The target was a PepSY domain-containing protein from Alphaproteobacteria.

Target sequence: MKRNSRLSILVLSLLFSPSAVAPAQAETCSRRMGPYLTNDAAAAAAQEIQGAGYETSGIWGEGGIVSDWSNRRYFFNIFFDC

Starting antibody Fv, with heavy (H:) and light (L:) chains each numbered sequentially: VH: EVQLEQSGAELMKPGASVKISCKATGYRARGYNTEWIKQRPGHSLEWIGEINPQNGEAYYNEKVKGKVTFTADASSNTAYMQLSSLTSEDSAVYYCARYFNTHHYWGQGTTLTVSS VL: DIELTQSPATLSVTPGDSVSLSCRASQSVYSNLHWYQQKSHESPRLLIKYAKTLQSGIPSRFSGSGSGTDFTLSINSVETEDFGVYFCQQRSLFPYTFGGGTKLDIK

Structure prediction before any mutation:
């Protein structure tokens, strides 16, 4: 059961934004979220989406180096029926 | 009902390559990513990574960099994991798994034995 | 990588006992902590997702609690079918990681 009509509208709007790379015809669709400046920021966003009943991937980082992670950015995917 | 069927056991020599398959069946099987998990005897479970079967986007545990390659065939709903340059450390049971409609389905496992 | 430490490694009990299994994470995984049961020669089975959500078909004697770094799986009145190994898994940050497991044995 989908219990998130308002969030569904918000999620749908995000998925149709010019910055989204969503498959046009997949039965399972995904949308990449990010960049986030910190793991905590990505996690908070993922938790909100999970609370609305959607599945998300784990968080991964891109950029930065072992001696200085300040330029690292964090991402996750949202999965949904389309 | 979703079922994940893996290819059969493999007996391989060091240095070889092997490809393990995971076919999802079930009329309503629309899974998310296919995950791969390794379990050596006496060890815990180790997540190897996952692949989106629709677009081929893959995420790997850094510990398997250069060892593992994921592919998928969306038309047959089958995911593949190739292991290269096999060593005895690769001897394990390998599982595929998919998270679908609040369920986490697991294949039956594929036993890989690498021995000289 | 996020390390998960499970304790105890082995727990020997008599059917009817109530038990608690611990899983501690090296950093916060928020509520992205999941519990699995693996019986001998079987694939793991998901018991609890998101720290405390009981999966369909799992007996109500199982429950989960915790958030952040400190999590507990509880079994009220253990039955003979519950013996096996229990793993926790975090799904907050790639790579996903598992704990070392707690073996639940008959006393």

Every structure and change in binding described here was predicted, not measured.

The first design replaced Y with R at positions H:59 and L:96. H:Y59 had rested against the target's W60 and hydrogen-bonded to N77 (target residues carry no prefix), while L:Y96 had lain against G58 and bonded to its backbone. Predicted affinity fell sharply. No reliable binding arrangement emerged, perhaps because flexible, charged arginines could not reproduce the rings' contacts.

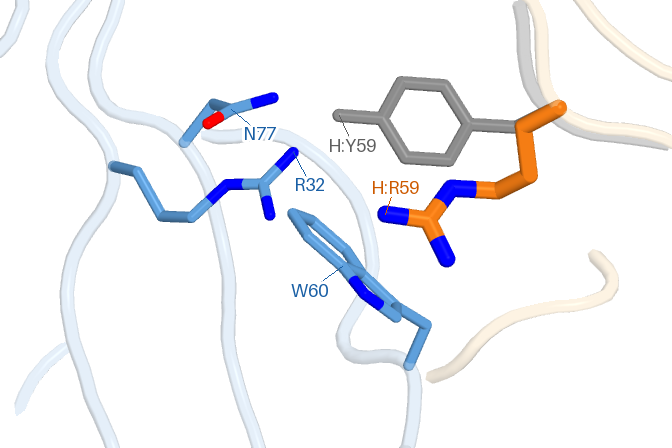
Y to R at position H:59, overlaid on the earlier pose, with the old side chain gray, the new one orange, and target R32, W60 and N77 blue. Dashes in these pictures mark polar contacts in a single prediction; the text follows the consensus of the predictions, so the two can differ.

The second design combined E to Q at position H:50, Y to R at L:30 and R to N at L:91. L:Y30 had contacted A43 and hydrogen-bonded to D40; H:E50 had only grazed S57, and L:R91 G58. The combination was predicted to be very damaging. The antibody could not be placed reliably, leaving the cause unresolved.

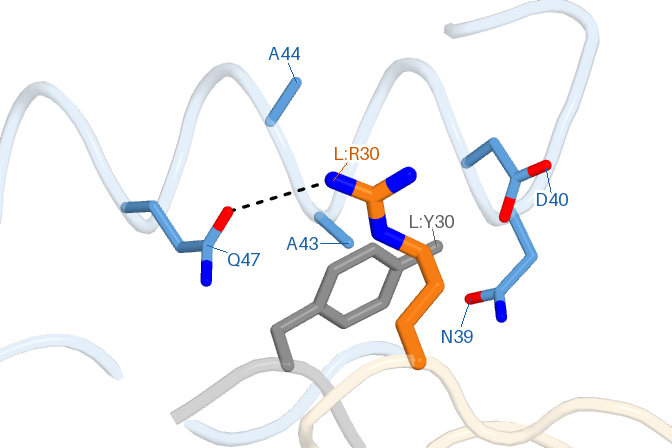
Y to R at position L:30, with target N39, D40, A43, A44 and Q47.

Next came E to D at position H:50, L to I at L:93 and F to W at L:94. H:E50 had brushed S57, L:L93 had leaned on I59, and L:F94 had covered G58 and W60 while pairing backbones with I59. This design was far inferior by the score, so the starting antibody remained the baseline. Conservative as the replacements looked, they left no trustworthy structure to interpret.

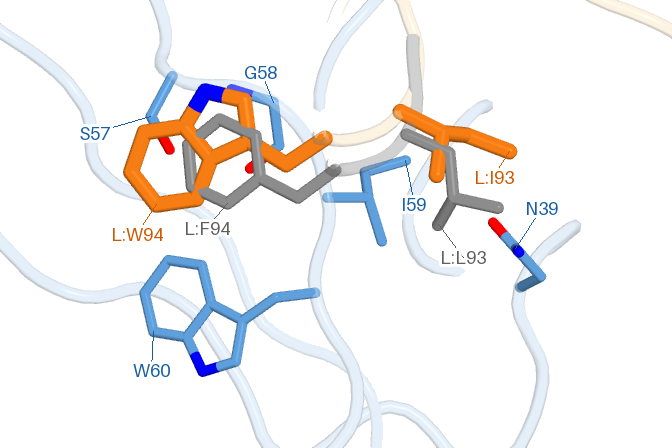
F to W at position L:94 and L to I at L:93, with target N39 and S57 through W60.

The fourth design introduced T to F at position H:102, which had lacked a steady contact, and S to L at L:92, whose backbone had hydrogen-bonded to that of I59. Predicted affinity rose, making this the baseline. H:F102 met E55 through packing and a backbone hydrogen bond, while L:L92 kept its bond and settled against A43 and I59. The added packing probably outweighed the loss of the bond between H:Y59 and N77.

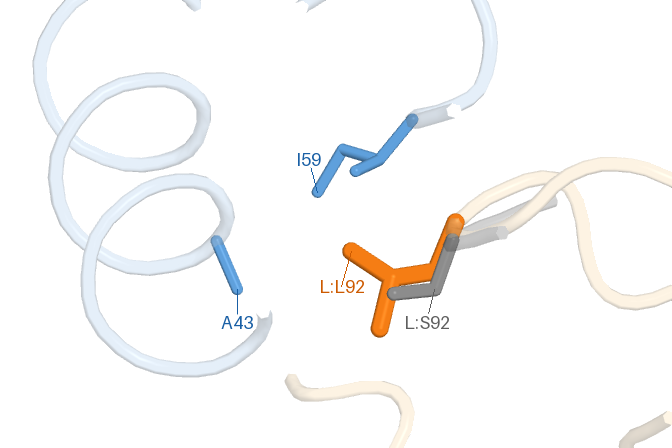
S to L at position L:92, with target A43 and I59.

Onto that baseline went Y to F at position H:99, which had lain against E55, and F to I at L:94, which had covered G58 and W60. The pair was predicted to destabilize the complex. L:I94 kept the same partners, but H:F99 and H:Y32 lost touch with E55, and H:Y59 with W60. Thinner heavy-chain packing or the missing ring at L:94 could have been responsible.

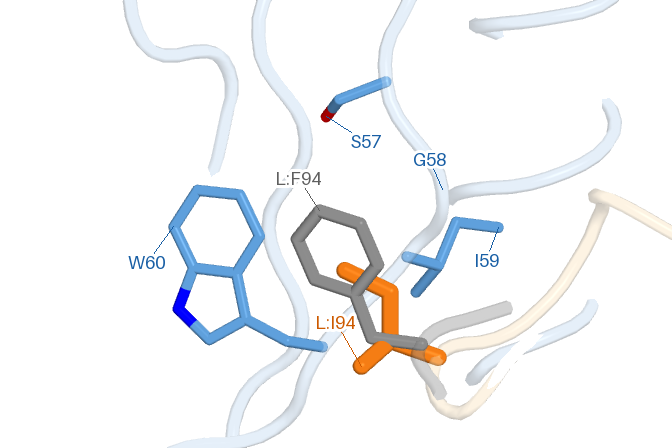
F to I at position L:94, with target S57, G58, I59 and W60.

The sixth design changed the same neighbors of E55, G58 and W60 differently: Y to M at position H:99 and F to Y at L:94. It was superior by the score and became the baseline. H:M99 only skimmed E55, L:Y94 preserved the phenylalanine's contacts, and H:E57 gained a hydrogen bond to N77. That bond may have helped, though neither replacement could be credited alone.

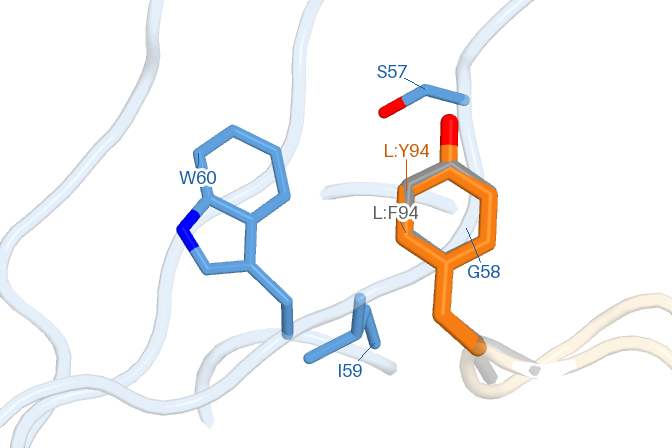
F to Y at position L:94, with target S57, G58, I59 and W60.

Then came M to K at position H:99, at the fringe of E55, and Y to I at L:94, over G58 and W60. Predicted affinity fell. H:K99 formed a salt bridge with E55 and L:I94 retained its partners, but hydrogen bonds from H:E57 to N77 and H:N101 to E55 disappeared. Both designs with isoleucine here had lost ground, suggesting that a flat ring suited the surface at G58 better.

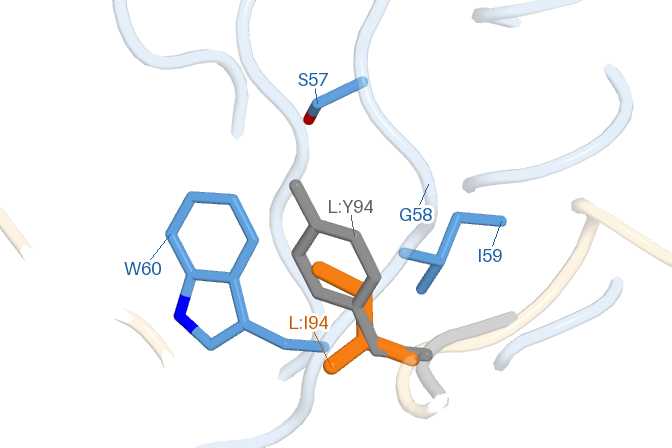
Y to I at position L:94, with target S57, G58, I59 and W60.

The eighth design paired S to N at position L:31, previously without a steady partner, with L to Y at L:93, which had contacted N39 and I59. These replacements were predicted to be advantageous and were carried forward. L:N31 lightly touched Q47, and L:Y93 met the same residues as the leucine. Its broader ring may have covered them better, but the contacts offered no clear explanation.

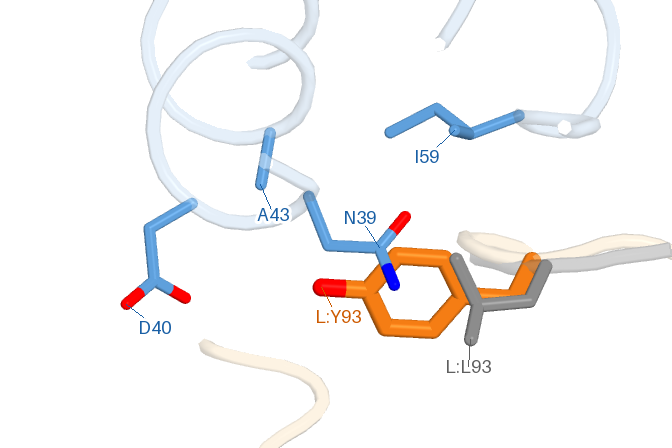
L to Y at position L:93, with target N39, D40, A43 and I59.

The next design carried Y to F at position H:32, F to V at H:100 and N to E at L:32. H:Y32 had pressed against T28, E55 and F79, H:F100 had grazed E55, and L:N32 had hydrogen-bonded to Q50. The set was predicted to destabilize the complex severely. The antibody shifted, putting H:F32 against S57, W60 and F79, while H:V100 and L:E32 found no steady partners. H:F102 also left G53, and L:Y50 left Q50. The lost polar groups may have helped set the orientation.

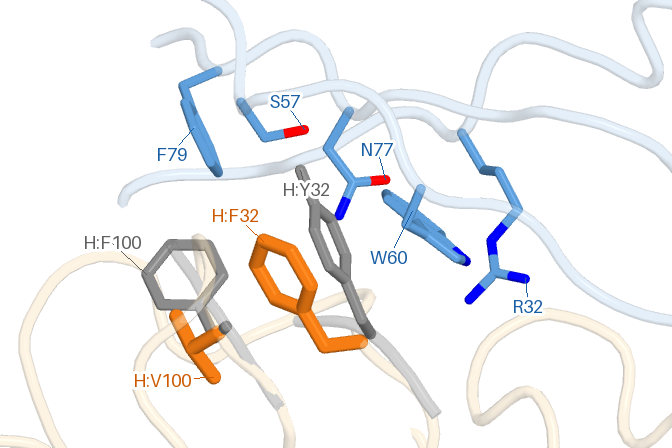
Y to F at position H:32 and F to V at H:100, with the old binder overlaid on the new pose beside target R32, S57, W60, N77 and F79.

The tenth design made the replacements R to P at position H:30 and M to E at H:99. H:R30 had formed a salt bridge with E27, and H:M99 had brushed E55. Predicted affinity dropped steeply, and no dependable structure resulted. Removing a charge pair and placing an acid near E55 were both plausible causes.

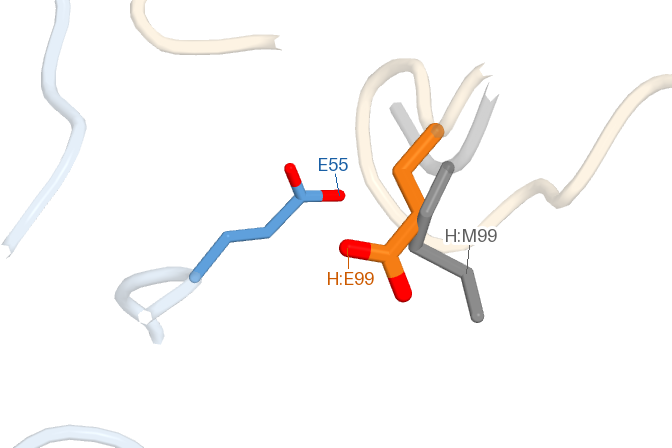
M to E at position H:99, overlaid on the earlier pose beside target E55.

G to Q at position H:31 followed, together with Y to S at L:93. The glycine had just reached T28, while the tyrosine had covered N39 and I59. By the score, this was far inferior to the baseline. H:Q31 made no lasting contact and L:S93 only skimmed N39, G58 and I59, suggesting that serine was too small for this patch.

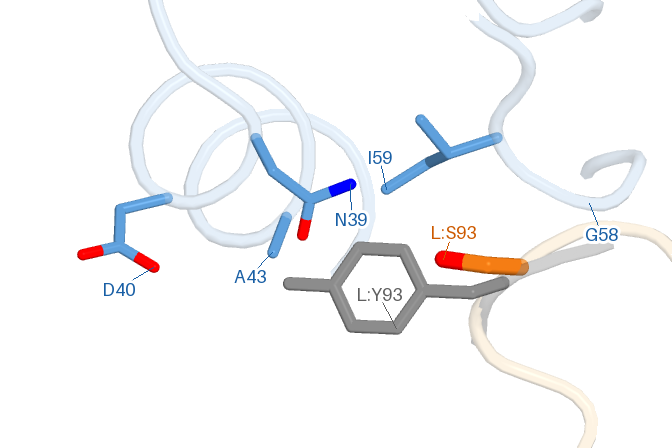
Y to S at position L:93, with target N39, D40, A43, G58 and I59.

The twelfth design joined N to P at position H:33, Q to S at H:54 and Y to L at L:30. H:N33 had touched F79, H:Q54 had hydrogen-bonded to the T28 backbone, and L:Y30 had bonded to D40 while lying along A43 and Q47. The trio was predicted to stabilize the complex and entered the baseline.

H:P33 stayed on F79, H:S54 met C29, and L:L30 kept the helix packing without the bond. H:Y27 gained a hydrogen bond to D81, and H:Y32 reached F80 and bonded to the D81 backbone. These gains apparently also offset losing the H:R28 salt bridge to D81, the H:Y32 contact with T28 and the H:N101 bond to E55.

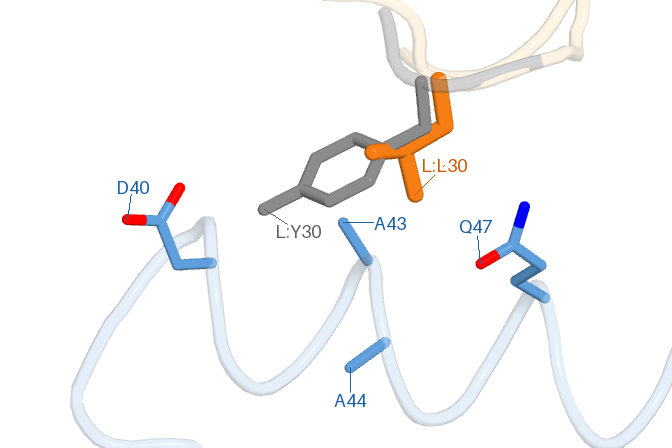
Y to L at position L:30, with target D40, A43, A44 and Q47.

Next were E to M at position H:50, by then grazing F79, and Y to Q at L:50, which had rested on the target's Q50. The pair was predicted to be damaging. H:M50 had no steady contact and L:Q50 scarcely reached its partner, so lost ring packing was a likely cost.

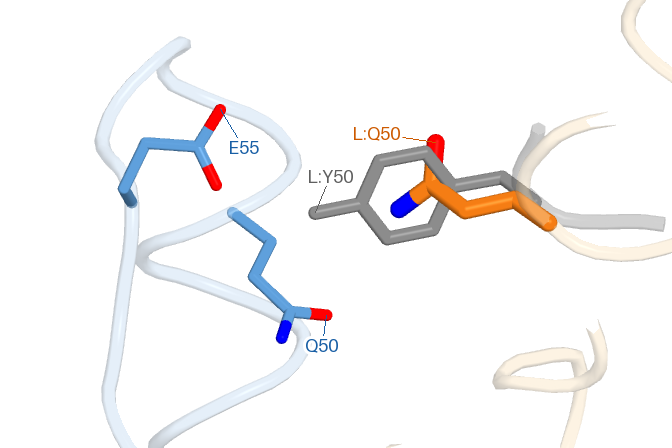
Y to Q at position L:50, with target Q50 and E55.

The fourteenth design combined G to I at position H:31, which had lightly touched C29, F79, F80 and C82, with Y to T at L:96, which had held G58 by packing and a hydrogen bond. Predicted affinity fell. H:I31 sat against C29 and H:Y59 regained W60 and N77, but L:T96 let go of G58, and the recently gained F80 and D81 contacts vanished. As with glutamine earlier, a side chain at H:31 may have disturbed its loop, though neither was tested alone.

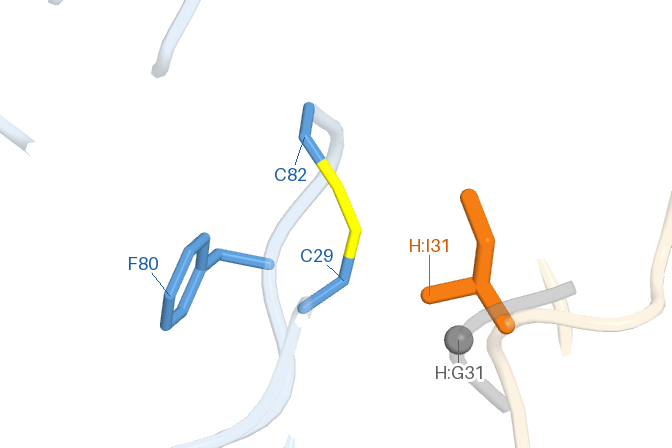
G to I at position H:31, with target C29, F80 and C82.

Another design made the replacements Y to T at position L:94 and Y to R at L:96. L:Y94 had spanned S57, G58 and W60, and L:Y96 had held G58. It was far inferior by the score, and the baseline stood. L:T94 hydrogen-bonded to the G58 backbone and stayed paired with I59 but lost W60; L:R96 bonded to the T56 backbone and touched S57; H:M99 closed on E55. The new contacts seemingly could not substitute for two aromatic rings.

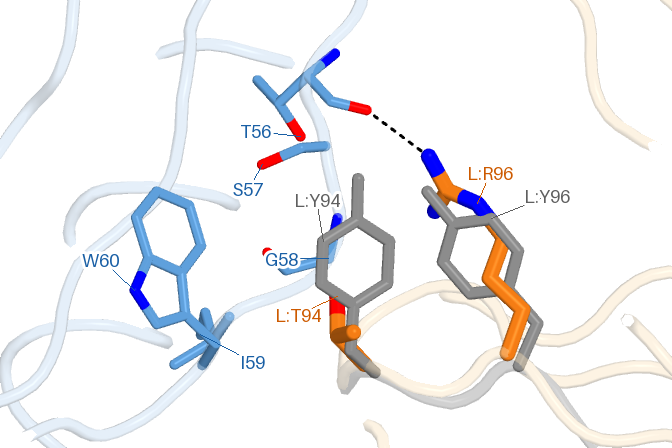
Y to T at position L:94 and Y to R at L:96, with target T56 through W60.

The best overall was the twelfth design, which inherited the replacements of the fourth, sixth and eighth and had a predicted affinity far above the start.

Its sequence was: VH: EVQLEQSGAELMKPGASVKISCKATGYRARGYPTEWIKQRPGHSLEWIGEINPSNGEAYYNEKVKGKVTFTADASSNTAYMQLSSLTSEDSAVYYCARMFNFHHYWGQGTTLTVSS VL: DIELTQSPATLSVTPGDSVSLSCRASQSVLNNLHWYQQKSHESPRLLIKYAKTLQSGIPSRFSGSGSGTDFTLSINSVETEDFGVYFCQQRLYYPYTFGGGTKLDIK

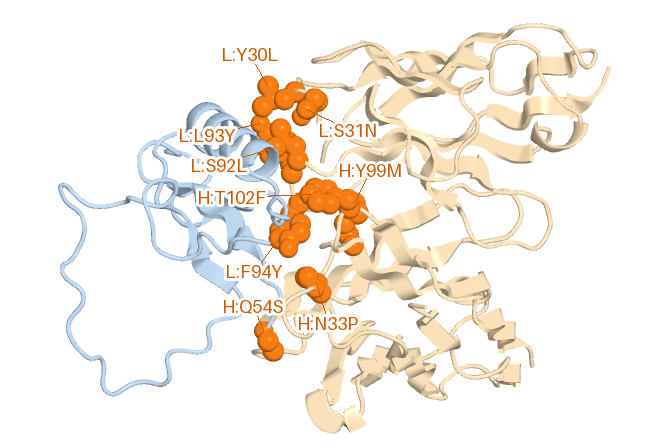
The final complex, with the target pale blue, the binder pale orange and side chains differing from the start as orange spheres.

In this confidently modelled interface, the predictions favored large side chains around the target's S57 to W60 stretch: leucine at L:92 and tyrosines at L:93, L:94 and L:96, with the L:92 and L:94 backbones bonded to I59. Along the target's helix, they favored leucine at L:30, a ring at L:50, and neutral asparagines at L:31 and L:32 bonding to Q47 and Q50. On the heavy chain, they favored a positive H:R30 opposite E27, tyrosines at H:27 and H:32 bonding to D81, and compact H:P33 and H:S54 against F79 and C29.

Because replacements always came in groups, single-position preferences remained inferences. With that caution, the predictions argued against shrinking the light-chain rings at L:50, L:93, L:94 and L:96, adding bulk at H:31, or introducing charge at H:99, L:30, L:32 or L:96. Preserving broad packing generally fared better than gaining an isolated salt bridge or hydrogen bond.